Refining a minibinder against an Arsenophonus OmpR/PhoB-type protein

The starting design was a helical minibinder of 75 residues, modelled against an OmpR/PhoB-type domain-containing protein from Arsenophonus. The target sequence may represent a single domain of that protein. All structures and binding effects described here were computed, and none is an experimental result.

Target sequence: MKSYIVINSVGRTVEVEDEVVKLTPKEFLMLEVILNFSHDKDTMDLEHLIQYVWMDRYRSITANNVSQLFSRVRKKLYNVSGYLDLKRMPNGMICAIIKDGTEILWNEKPPKRYLLITHIYNYLKNLQIKL

Starting binder sequence: SLPRRYVRDLLRFFLDTREGRGALFRILYRHLDDREGVRRGLYRVARRHVPAAARNAAAFERFFERVWRAVEIAQ

Computed backbone of the complex, before any changes:
């Protein structure tokens, strides 16, 4: 039987079984980067994560800031850590550990915005070919 | 022409490099409904990674207009 981790981008929640975890904007962005880009190792470098989460302020962000945010996210995910956990790797990258037989479902709106961005990319690729 | 080459260079960075694709995704994800937010984000990244093209205002504006047109069409 499959278990489902339901992630709602609008509410910034993670739901597994009867547990619901709510994250702050920055915490959710950190989780989002890790989950969406963990399959592509080159997009998971620490600098990319810092730029995604902190945007304009990224140049002032230290390793301690990252560790504090990571600690807060991991602490909030404690009650669902049997299904979804975050680990710091020896090389400094962060990865998600997902229980076997568990699937992630994005509910209430990353799919729509994600699809729009995919269409935008494809349009620009077609334009690039014609140039 | 030089502006056309610079637009091509900007497209190549944002579409064909891993760093550029990540930046484009992040900018659009955060600012899809905010034309000036997209412009500022693209400019900031372009200045860092493709500075010669970004410094050409005509080329950057042409590049930005093409991105925003794509946003409008997708919606």
């Amino acid at each position: 039987m499959k278990s489902y981790i339901v992630i709602n981008s609008v509410g910034r929640t993670v739901e597994v079984e009867d547990e619901v975890v709510k994250l702050t904007p920055k915490e959710f962005l950190m989780l989002e980067v890790i989950l969406n880009f963990s399959h592509d190792k080159d997009t998971m470098d620490l600098e990319h994560l810092i730029q995604y989460v902190w945007m304009d302020r990224y140049r002032s962000i230290t390793a301690n800031n990252v560790s504090q945010l990571f600690s807060r996210v991991r602490k909030k995910l404690y009650n669902v850590s049997g299904y979804l956990d975050l680990k710091r790797m020896p090389n400094g990258m962060i990865c998600a550990i997902i229980k076997d037989g568990t699937e992630i479902l994005w509910n209430e709106k990353p799919p729509k915005r994600y699809l729009l961005i995919t269409h935008i990319y494809n349009y620009l690729k077609n334009l690039q070919i014609k140039l | 022409s030089l502006p056309r080459r610079y637009v091509r260079d900007l497209l190549r960075f944002f579409l064909d490099t891993r760093e550029g694709r990540g930046a484009l995704f992040r900018i659009l994800y955060r600012h899809l409904d905010d034309r000036e937010g997209v412009r500022r984000g693209l400019y900031r990244v372009a200045r860092r990674h493709v500075p010669a093209a970004a410094r050409n205002a005509a080329a950057f504006e042409r590049f930005f207009e093409r991105v925003w047109r794509a946003v409008e069409i997708a919606q």

The binder met the target with three helices. In helix 1, Leu15 lay against target Tyr121, Leu124, Lys125 and Gln128, while Asp16 formed a salt bridge with that lysine. Helix 2 placed Phe25, Leu28 and Tyr29 around target Ile117, and helix 5 covered target Ile120, Tyr123 and Leu124. Each candidate was made from, and compared with, the best design up to that point, called the parent sequence. Mutations always refer to the binder.

The first candidate, L32G with R48K, was a poorer predicted binder than the starting design. The binder's loop residue Leu32 had rested on target Arg113 and Leu116, whereas Arg48 in helix 3 had no consistent partner. Glycine removes the side chain and loosens the backbone, which may have mattered, but the candidate could not be placed reliably on the target.

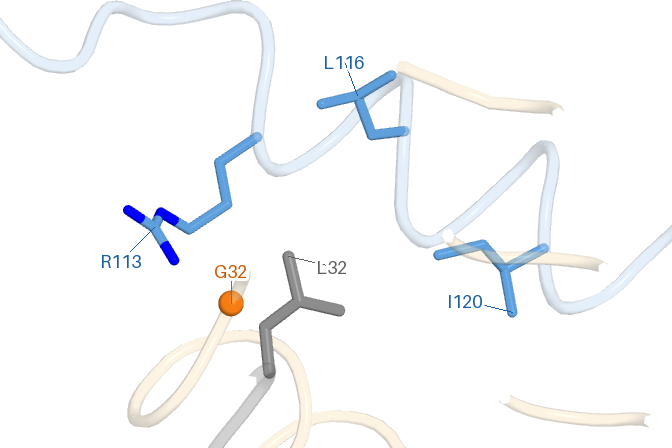
L32G is shown near target Arg113, Leu116 and Ile120, with the old side chain gray, the new residue orange and target residues blue. The close-ups each come from a single predicted structure, whose polar contacts are dashed; only those that persist from model to model count as bonds in the text.

R26F, Y29L and V71W together were predicted to destabilize the complex. In helix 2, Arg26 had touched target Met55, and Tyr29 had hydrogen-bonded to target Glu32. Val71 in helix 5 had met target Ile120. Leucine lacks tyrosine's hydroxyl and tryptophan needs far more room than valine, although no dependable binding position emerged to test either explanation.

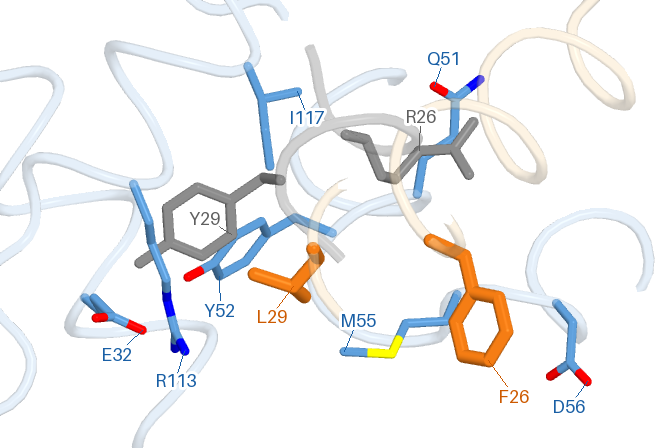
Y29L and R26F are shown with target Glu32, Met55, Arg113 and Ile117.

Combining L11Q, L24M and R44I also gave a poorer predicted binder. Leu11 in helix 1 had packed against target Gln128, Leu24 in helix 2 had grazed target Leu124, and Arg44 in helix 3 had made no lasting contact. The new arrangement was uncertain, and these modest contacts did not explain the result.

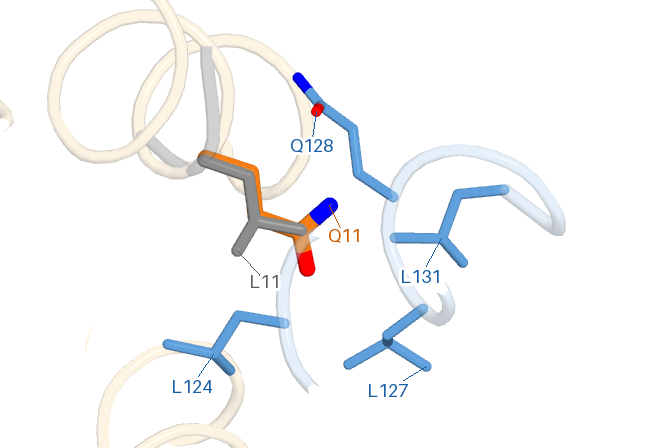
L11Q is overlaid on the earlier design's pose beside target Leu124, Leu127, Gln128 and Leu131.

L15F with R18L was predicted to destabilize the complex severely. Binder Leu15 had fitted against the target helix from Tyr121 to Gln128, while Arg18 in helix 2 had no regular partner. A rigid aromatic ring may have suited that helical surface less well than leucine, but the model gave no clear placement.

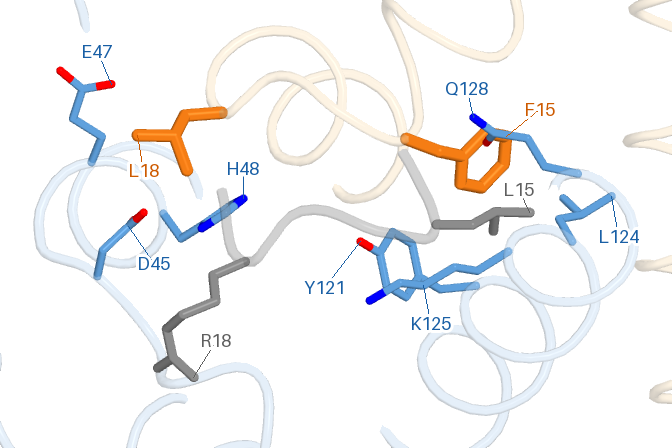
L15F and R18L are shown with target Asp45, Glu47, His48, Tyr121 and Leu124.

The candidate carrying R18H, F25L and R26A, all in helix 2, was a far better predicted binder. Where arginine had been idle, His18 hydrogen-bonded to target Asp45, Glu47 and His48, packing against the latter two. Histidine can both donate and accept hydrogen bonds, which suits such a polar patch. Binder Leu25 kept phenylalanine's contacts with target Tyr52 and Ile117 but gave up Tyr114, and Ala26 lay against target Gln51 and Tyr52 in place of Met55.

Elsewhere, binder Glu19 gained hydrogen bonds to target Gln51 and Tyr58, and binder Arg44 reached target Asp56, while binder Leu11 and Ala70 lost contact with target Gln128 and Ile120, respectively. Smaller side chains may have let helix 2 settle more closely, though no single mutation could be credited. All three were carried forward in the new parent sequence.

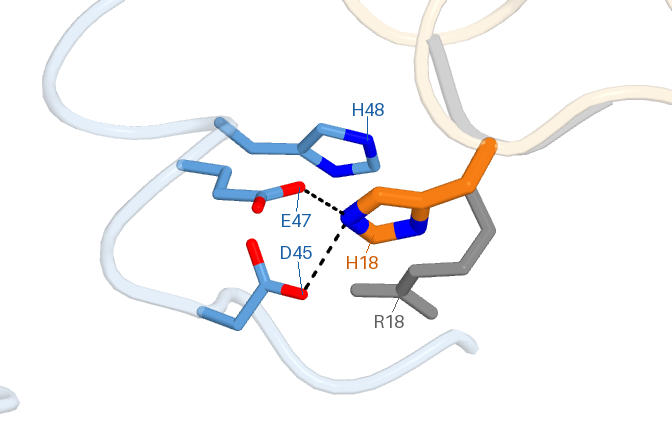
R18H is shown beside target Asp45, Glu47 and His48, with the old binder overlaid on the new pose.

R30D and R69M produced a much poorer predicted binder. Arg30 in helix 2 had leaned on target Met55, and Arg69 in helix 5 had only brushed target Tyr123. Aspartate reverses the charge and lacks the long aliphatic stem that arginine can lay against methionine. This was a plausible cost, although the bound arrangement remained unresolved.

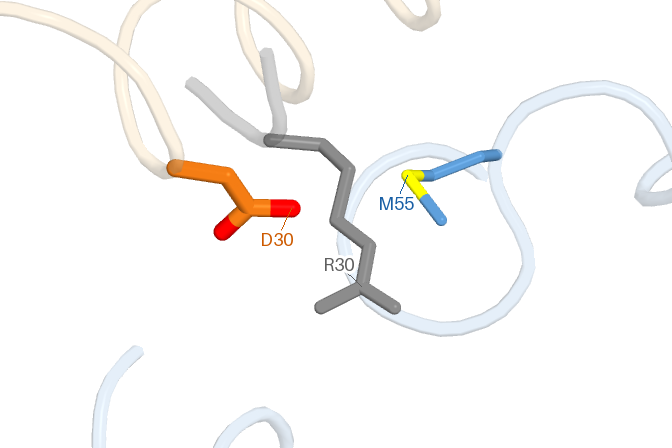
R30D is shown next to target Met55.

A large destabilization was also predicted for L28F with H31A, both in helix 2. Leu28 had sat against target Ile117 and Ile120, whereas His31 had only skimmed target Met55 and Arg113. The two isoleucines may have favored leucine's shape, but there was no trustworthy structure in which to examine the ring's fit.

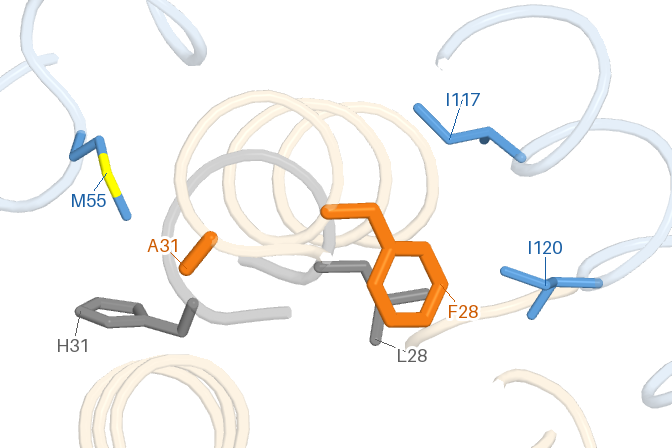
L28F and H31A are shown with target Met55, Ile117 and Ile120.

R21K with R48H was predicted to stabilize the complex. In helix 3, Arg48 had held its positive charge close to target Arg59. The binder's new His48, likely to be mostly neutral, kept the packing and formed a hydrogen bond to that arginine. In helix 2, Lys21 still rested on target Tyr121 but lacked the earlier salt bridge to target Asp42, and binder His18 let go of target Glu47. Relief of charge repulsion may have outweighed these losses, although the mutations were not separated here. Both entered the parent sequence.

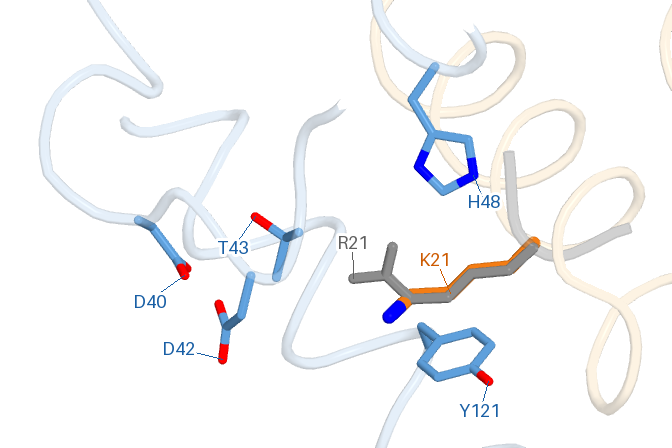
R21K is shown with target Asp40, Asp42, Thr43, His48 and Tyr121.

Against this parent sequence, D16N with L25I was a far poorer predicted binder. Asn16 in helix 1 kept the hydrogen bond to target Gln128 but, being neutral, lost the salt bridge to target Lys125. Binder Ile25 added target Phe37 and Thr43 to its contacts, while its neighbors Ala26 and Tyr29 drew away from target Gln51 and Tyr52. The missing charge, or a shift caused by isoleucine's branching near the backbone, could have been responsible.

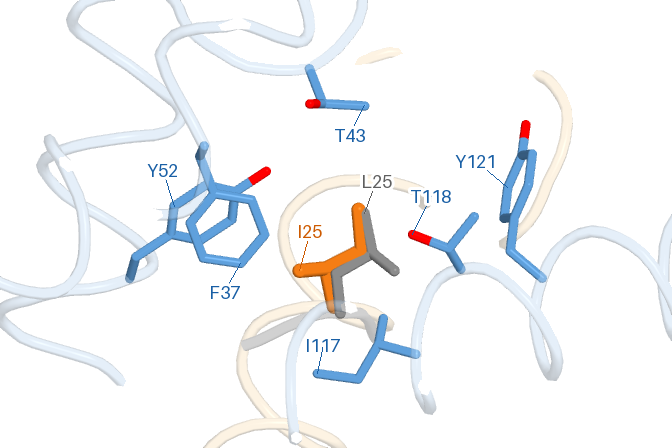
L25I is shown among target Phe37, Thr43, Tyr52 and Ile117.

L24A and R66F were predicted to destabilize the complex greatly. Ala24 in helix 2 lost leucine's light contact with target Tyr121 and Leu124. In helix 5, Arg66 had merely grazed target Leu124 and Leu131. Phenylalanine instead engaged target Leu127, and binder Val67 parted from target Leu124. The added hydrophobic contact apparently did not repay the thinner coverage of that leucine.

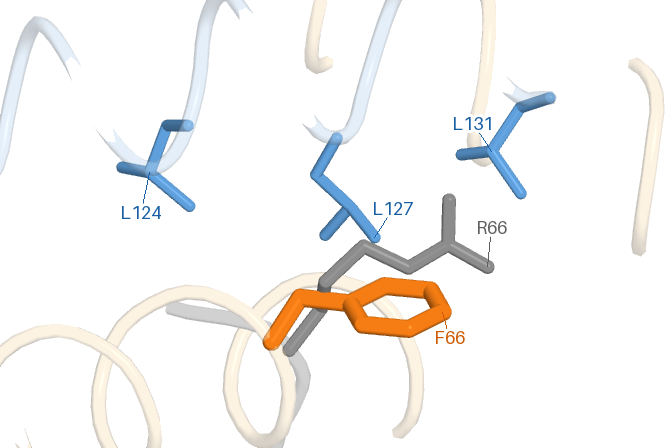
R66F is shown near target Leu124, Leu127 and Leu131.

F14H, E19R and L28I yielded a poorer predicted binder. Arg19 in helix 2 turned a like-charge encounter with target Glu47 into a salt bridge, but surrendered the hydrogen bond to target Tyr58. Binder His14 remained peripheral, and Ile28 kept leucine's partners. Binder Leu25, Asp33 and Val67, however, lost their respective contacts with target Tyr52, Arg113 and Leu124. One attractive charge pair seemed insufficient to offset such scattered losses.

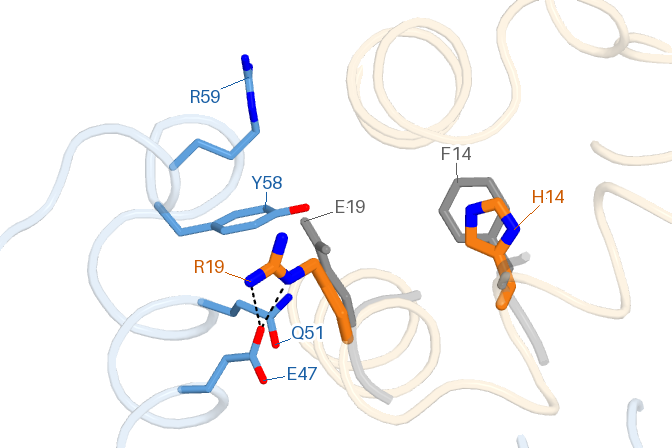
E19R and F14H are shown with target Glu47, Gln51, Tyr58 and Arg59.

With L24Q and I73S, the candidate was a much poorer predicted binder. Binder Leu24 had bordered target Tyr121 and Leu124, and Ile73 in helix 5 had covered target Tyr123. Both mutations put polar groups beside a largely hydrophobic surface, a likely penalty, though no convincing binding mode was found.

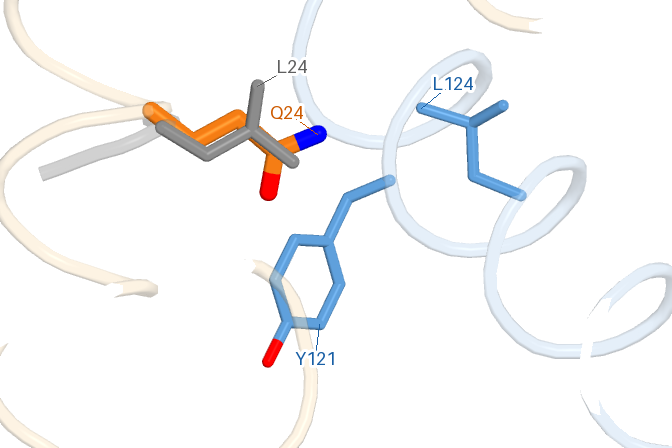
L24Q is shown beside target Tyr121 and Leu124.

E19N, A23Q and V67P were predicted to destabilize the complex markedly. In helix 2, Glu19 had bonded to target Gln51 and Tyr58, with Ala23 just within reach of both. Val67 had packed against target Leu124. Proline lacks the backbone amide hydrogen that a helix needs and may have disrupted helix 5, but the candidate's position was too uncertain to tell.

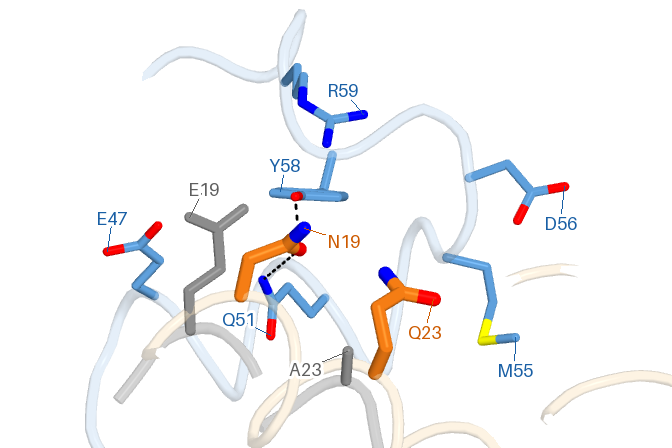
E19N and A23Q are shown with target Glu47, Gln51 and Tyr58.

Pairing A26Q with R66L gave a far poorer predicted binder. Binder Gln26 left target Gln51 and Tyr52 to hydrogen-bond with the backbone of target Met55, and binder Leu66 picked up target Leu127. Meanwhile, binder His18 lost its packing and a hydrogen bond with target His48. The longer side chain at position 26 may have displaced helix 2, with effects two turns away.

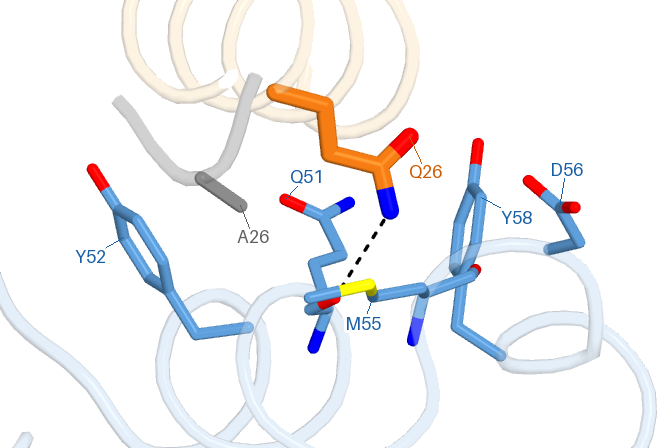
A26Q is shown near target Gln51, Tyr52 and Met55.

For H18R with L28F, the prediction was a strongly destabilized complex. Binder Arg18 formed salt bridges with target Asp45 and Glu47 but abandoned target His48. Binder Phe28 retained target Ile117 and Ile120 and added Leu124, while loop residues Leu32 and Asp33 lost their hold on target Arg113. Exposed salt bridges often contribute little because water competes for the charges, so they may have been a poor exchange for histidine's close fit. The bulkier ring could also have contributed.

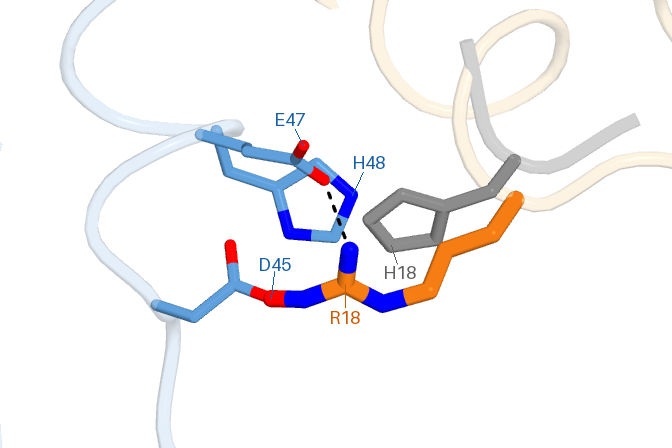
H18R is shown with target Asp45, Glu47 and His48.

R12S with L32N left predicted binding essentially unchanged, and the parent sequence was retained. Position 12 in helix 1 stayed at the fringe of target Gln128. In the loop, Asn32 kept target Leu116 but released target Arg113, as did Asp33, while binder His18 regained its hydrogen bond to target Glu47. The loop therefore seemed not to require a hydrophobic side chain. The earlier setback with glycine may have reflected flexibility, the accompanying mutation or the different parent sequence.

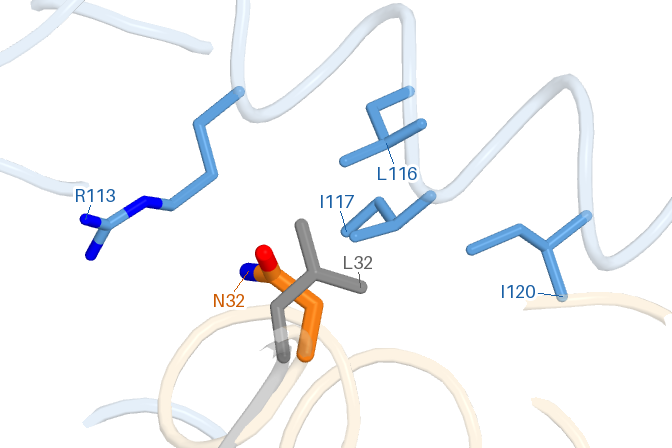
L32N is shown beside target Arg113, Leu116, Ile117 and Ile120.

K21R, A26E and R66I made a much poorer predicted binder. Binder Arg21 gained a salt bridge to target Asp45 and packed against target His48, while binder His18 lost packing and a hydrogen bond there. Binder Glu26 traded alanine's contacts for a faint touch on target Met55 and Asp56, and Ile66 stayed marginal. The disturbance of His18 echoed that seen with A26Q, again suggesting little room at position 26, though competition from arginine was also possible.

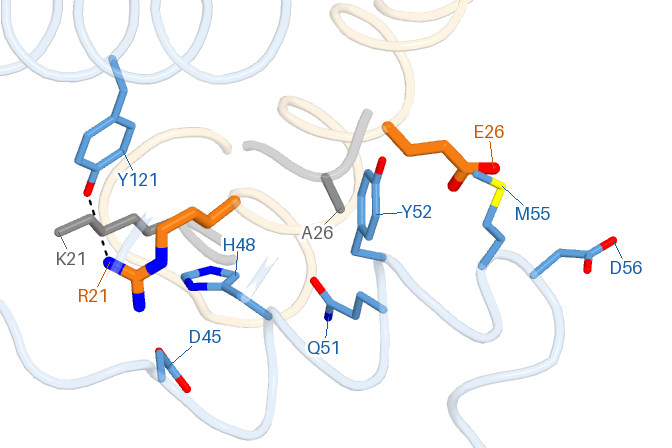
K21R and A26E are shown with target Asp45, His48, Met55, Asp56 and Tyr121.

L15Q, L25V and V67L were predicted to destabilize the complex substantially. Gln15 in helix 1 hydrogen-bonded to the target backbone at Leu124 and Lys125, but lost leucine's contacts with target Tyr121 and Gln128. Binder Val25 added target Phe37 and Tyr121, and Leu67 stayed on target Leu124. As with L25I, binder Ala26 and Tyr29 withdrew from target Gln51 and Tyr52, and here Ala74 also left target Ile120. Polarity at position 15 and branching at position 25 were both plausible causes.

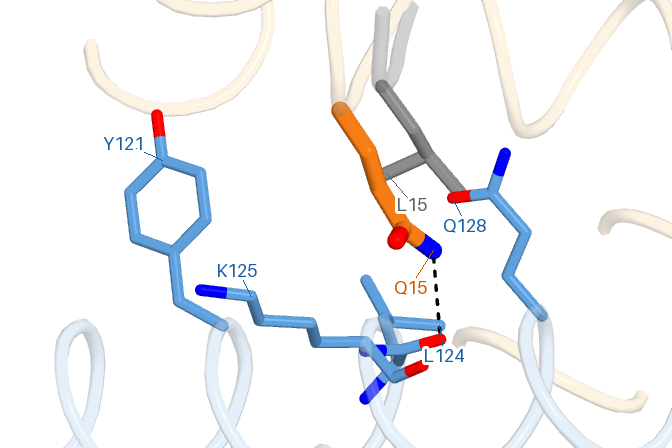
L15Q is shown against target Tyr121, Leu124, Lys125 and Gln128.

The D16E and A23G candidate was a poorer predicted binder. Binder Glu16 preserved the charge and the hydrogen bond to target Gln128, yet lost the salt bridge to target Lys125, which also slipped away from binder Leu15. Gly23 only grazed target Gln51, and binder Leu25 gained target Tyr121. Glutamate's extra length may have misplaced the charge, and glycine may have loosened helix 2.

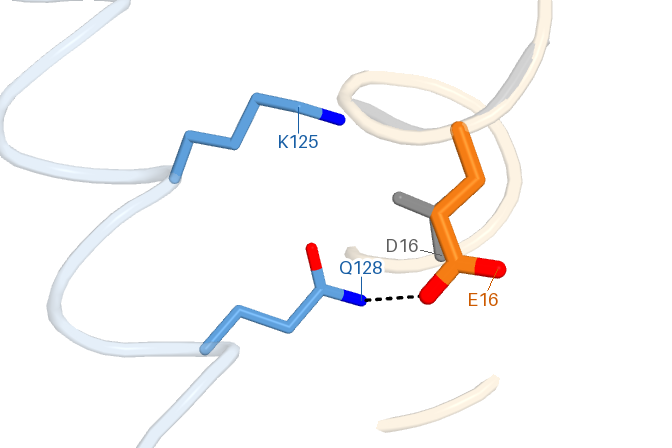
D16E is shown with target Lys125 and Gln128.

The best design thus carried R18H, R21K, F25L, R26A and R48H. It was a far better predicted binder than the starting design, and its interface was modelled with confidence.

Final binder sequence: SLPRRYVRDLLRFFLDTHEGKGALLAILYRHLDDREGVRRGLYRVARHHVPAAARNAAAFERFFERVWRAVEIAQ

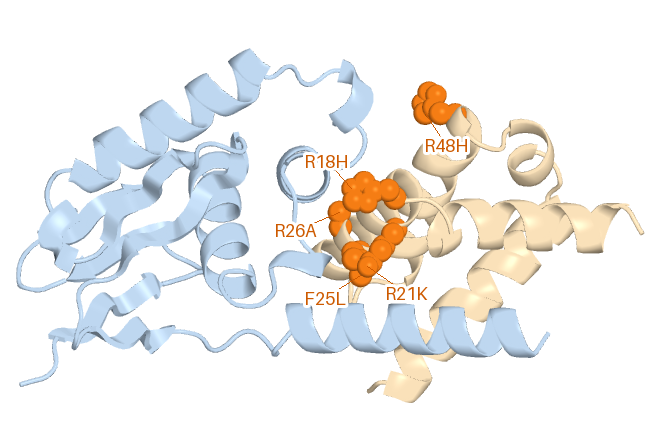
The whole final complex is shown with the target pale blue, the binder pale orange and the side chains that differ from the start as orange spheres.

The predictions favored a binder that covered the target's hydrophobic helical face with moderately sized side chains: Leu15 against target Tyr121 and Leu124, Leu25 against target Tyr52 and Ile117, and Leu28 against target Ile117 and Ile120. Binder Tyr29 and the aliphatic residues of helix 5 completed this surface, and a small Ala26 fitted against target Gln51 and Tyr52. Around it, the favored polar residues were Asp16 for target Lys125, His18 for target Asp45 and His48, Glu19 for target Tyr58, Lys21 along target Tyr121, and histidine at binder position 48 for target Arg59.

Because mutations came in groups, these preferences remained inferences. The predictions argued against enlarging binder position 26, replacing the leucines at 15, 25 and 28, changing the charge or length at 16, placing a positive charge beside target Arg59, and putting proline or glycine into the contact helices. They generally favored keeping helix 2 seated over gaining a new contact at the expense of existing ones.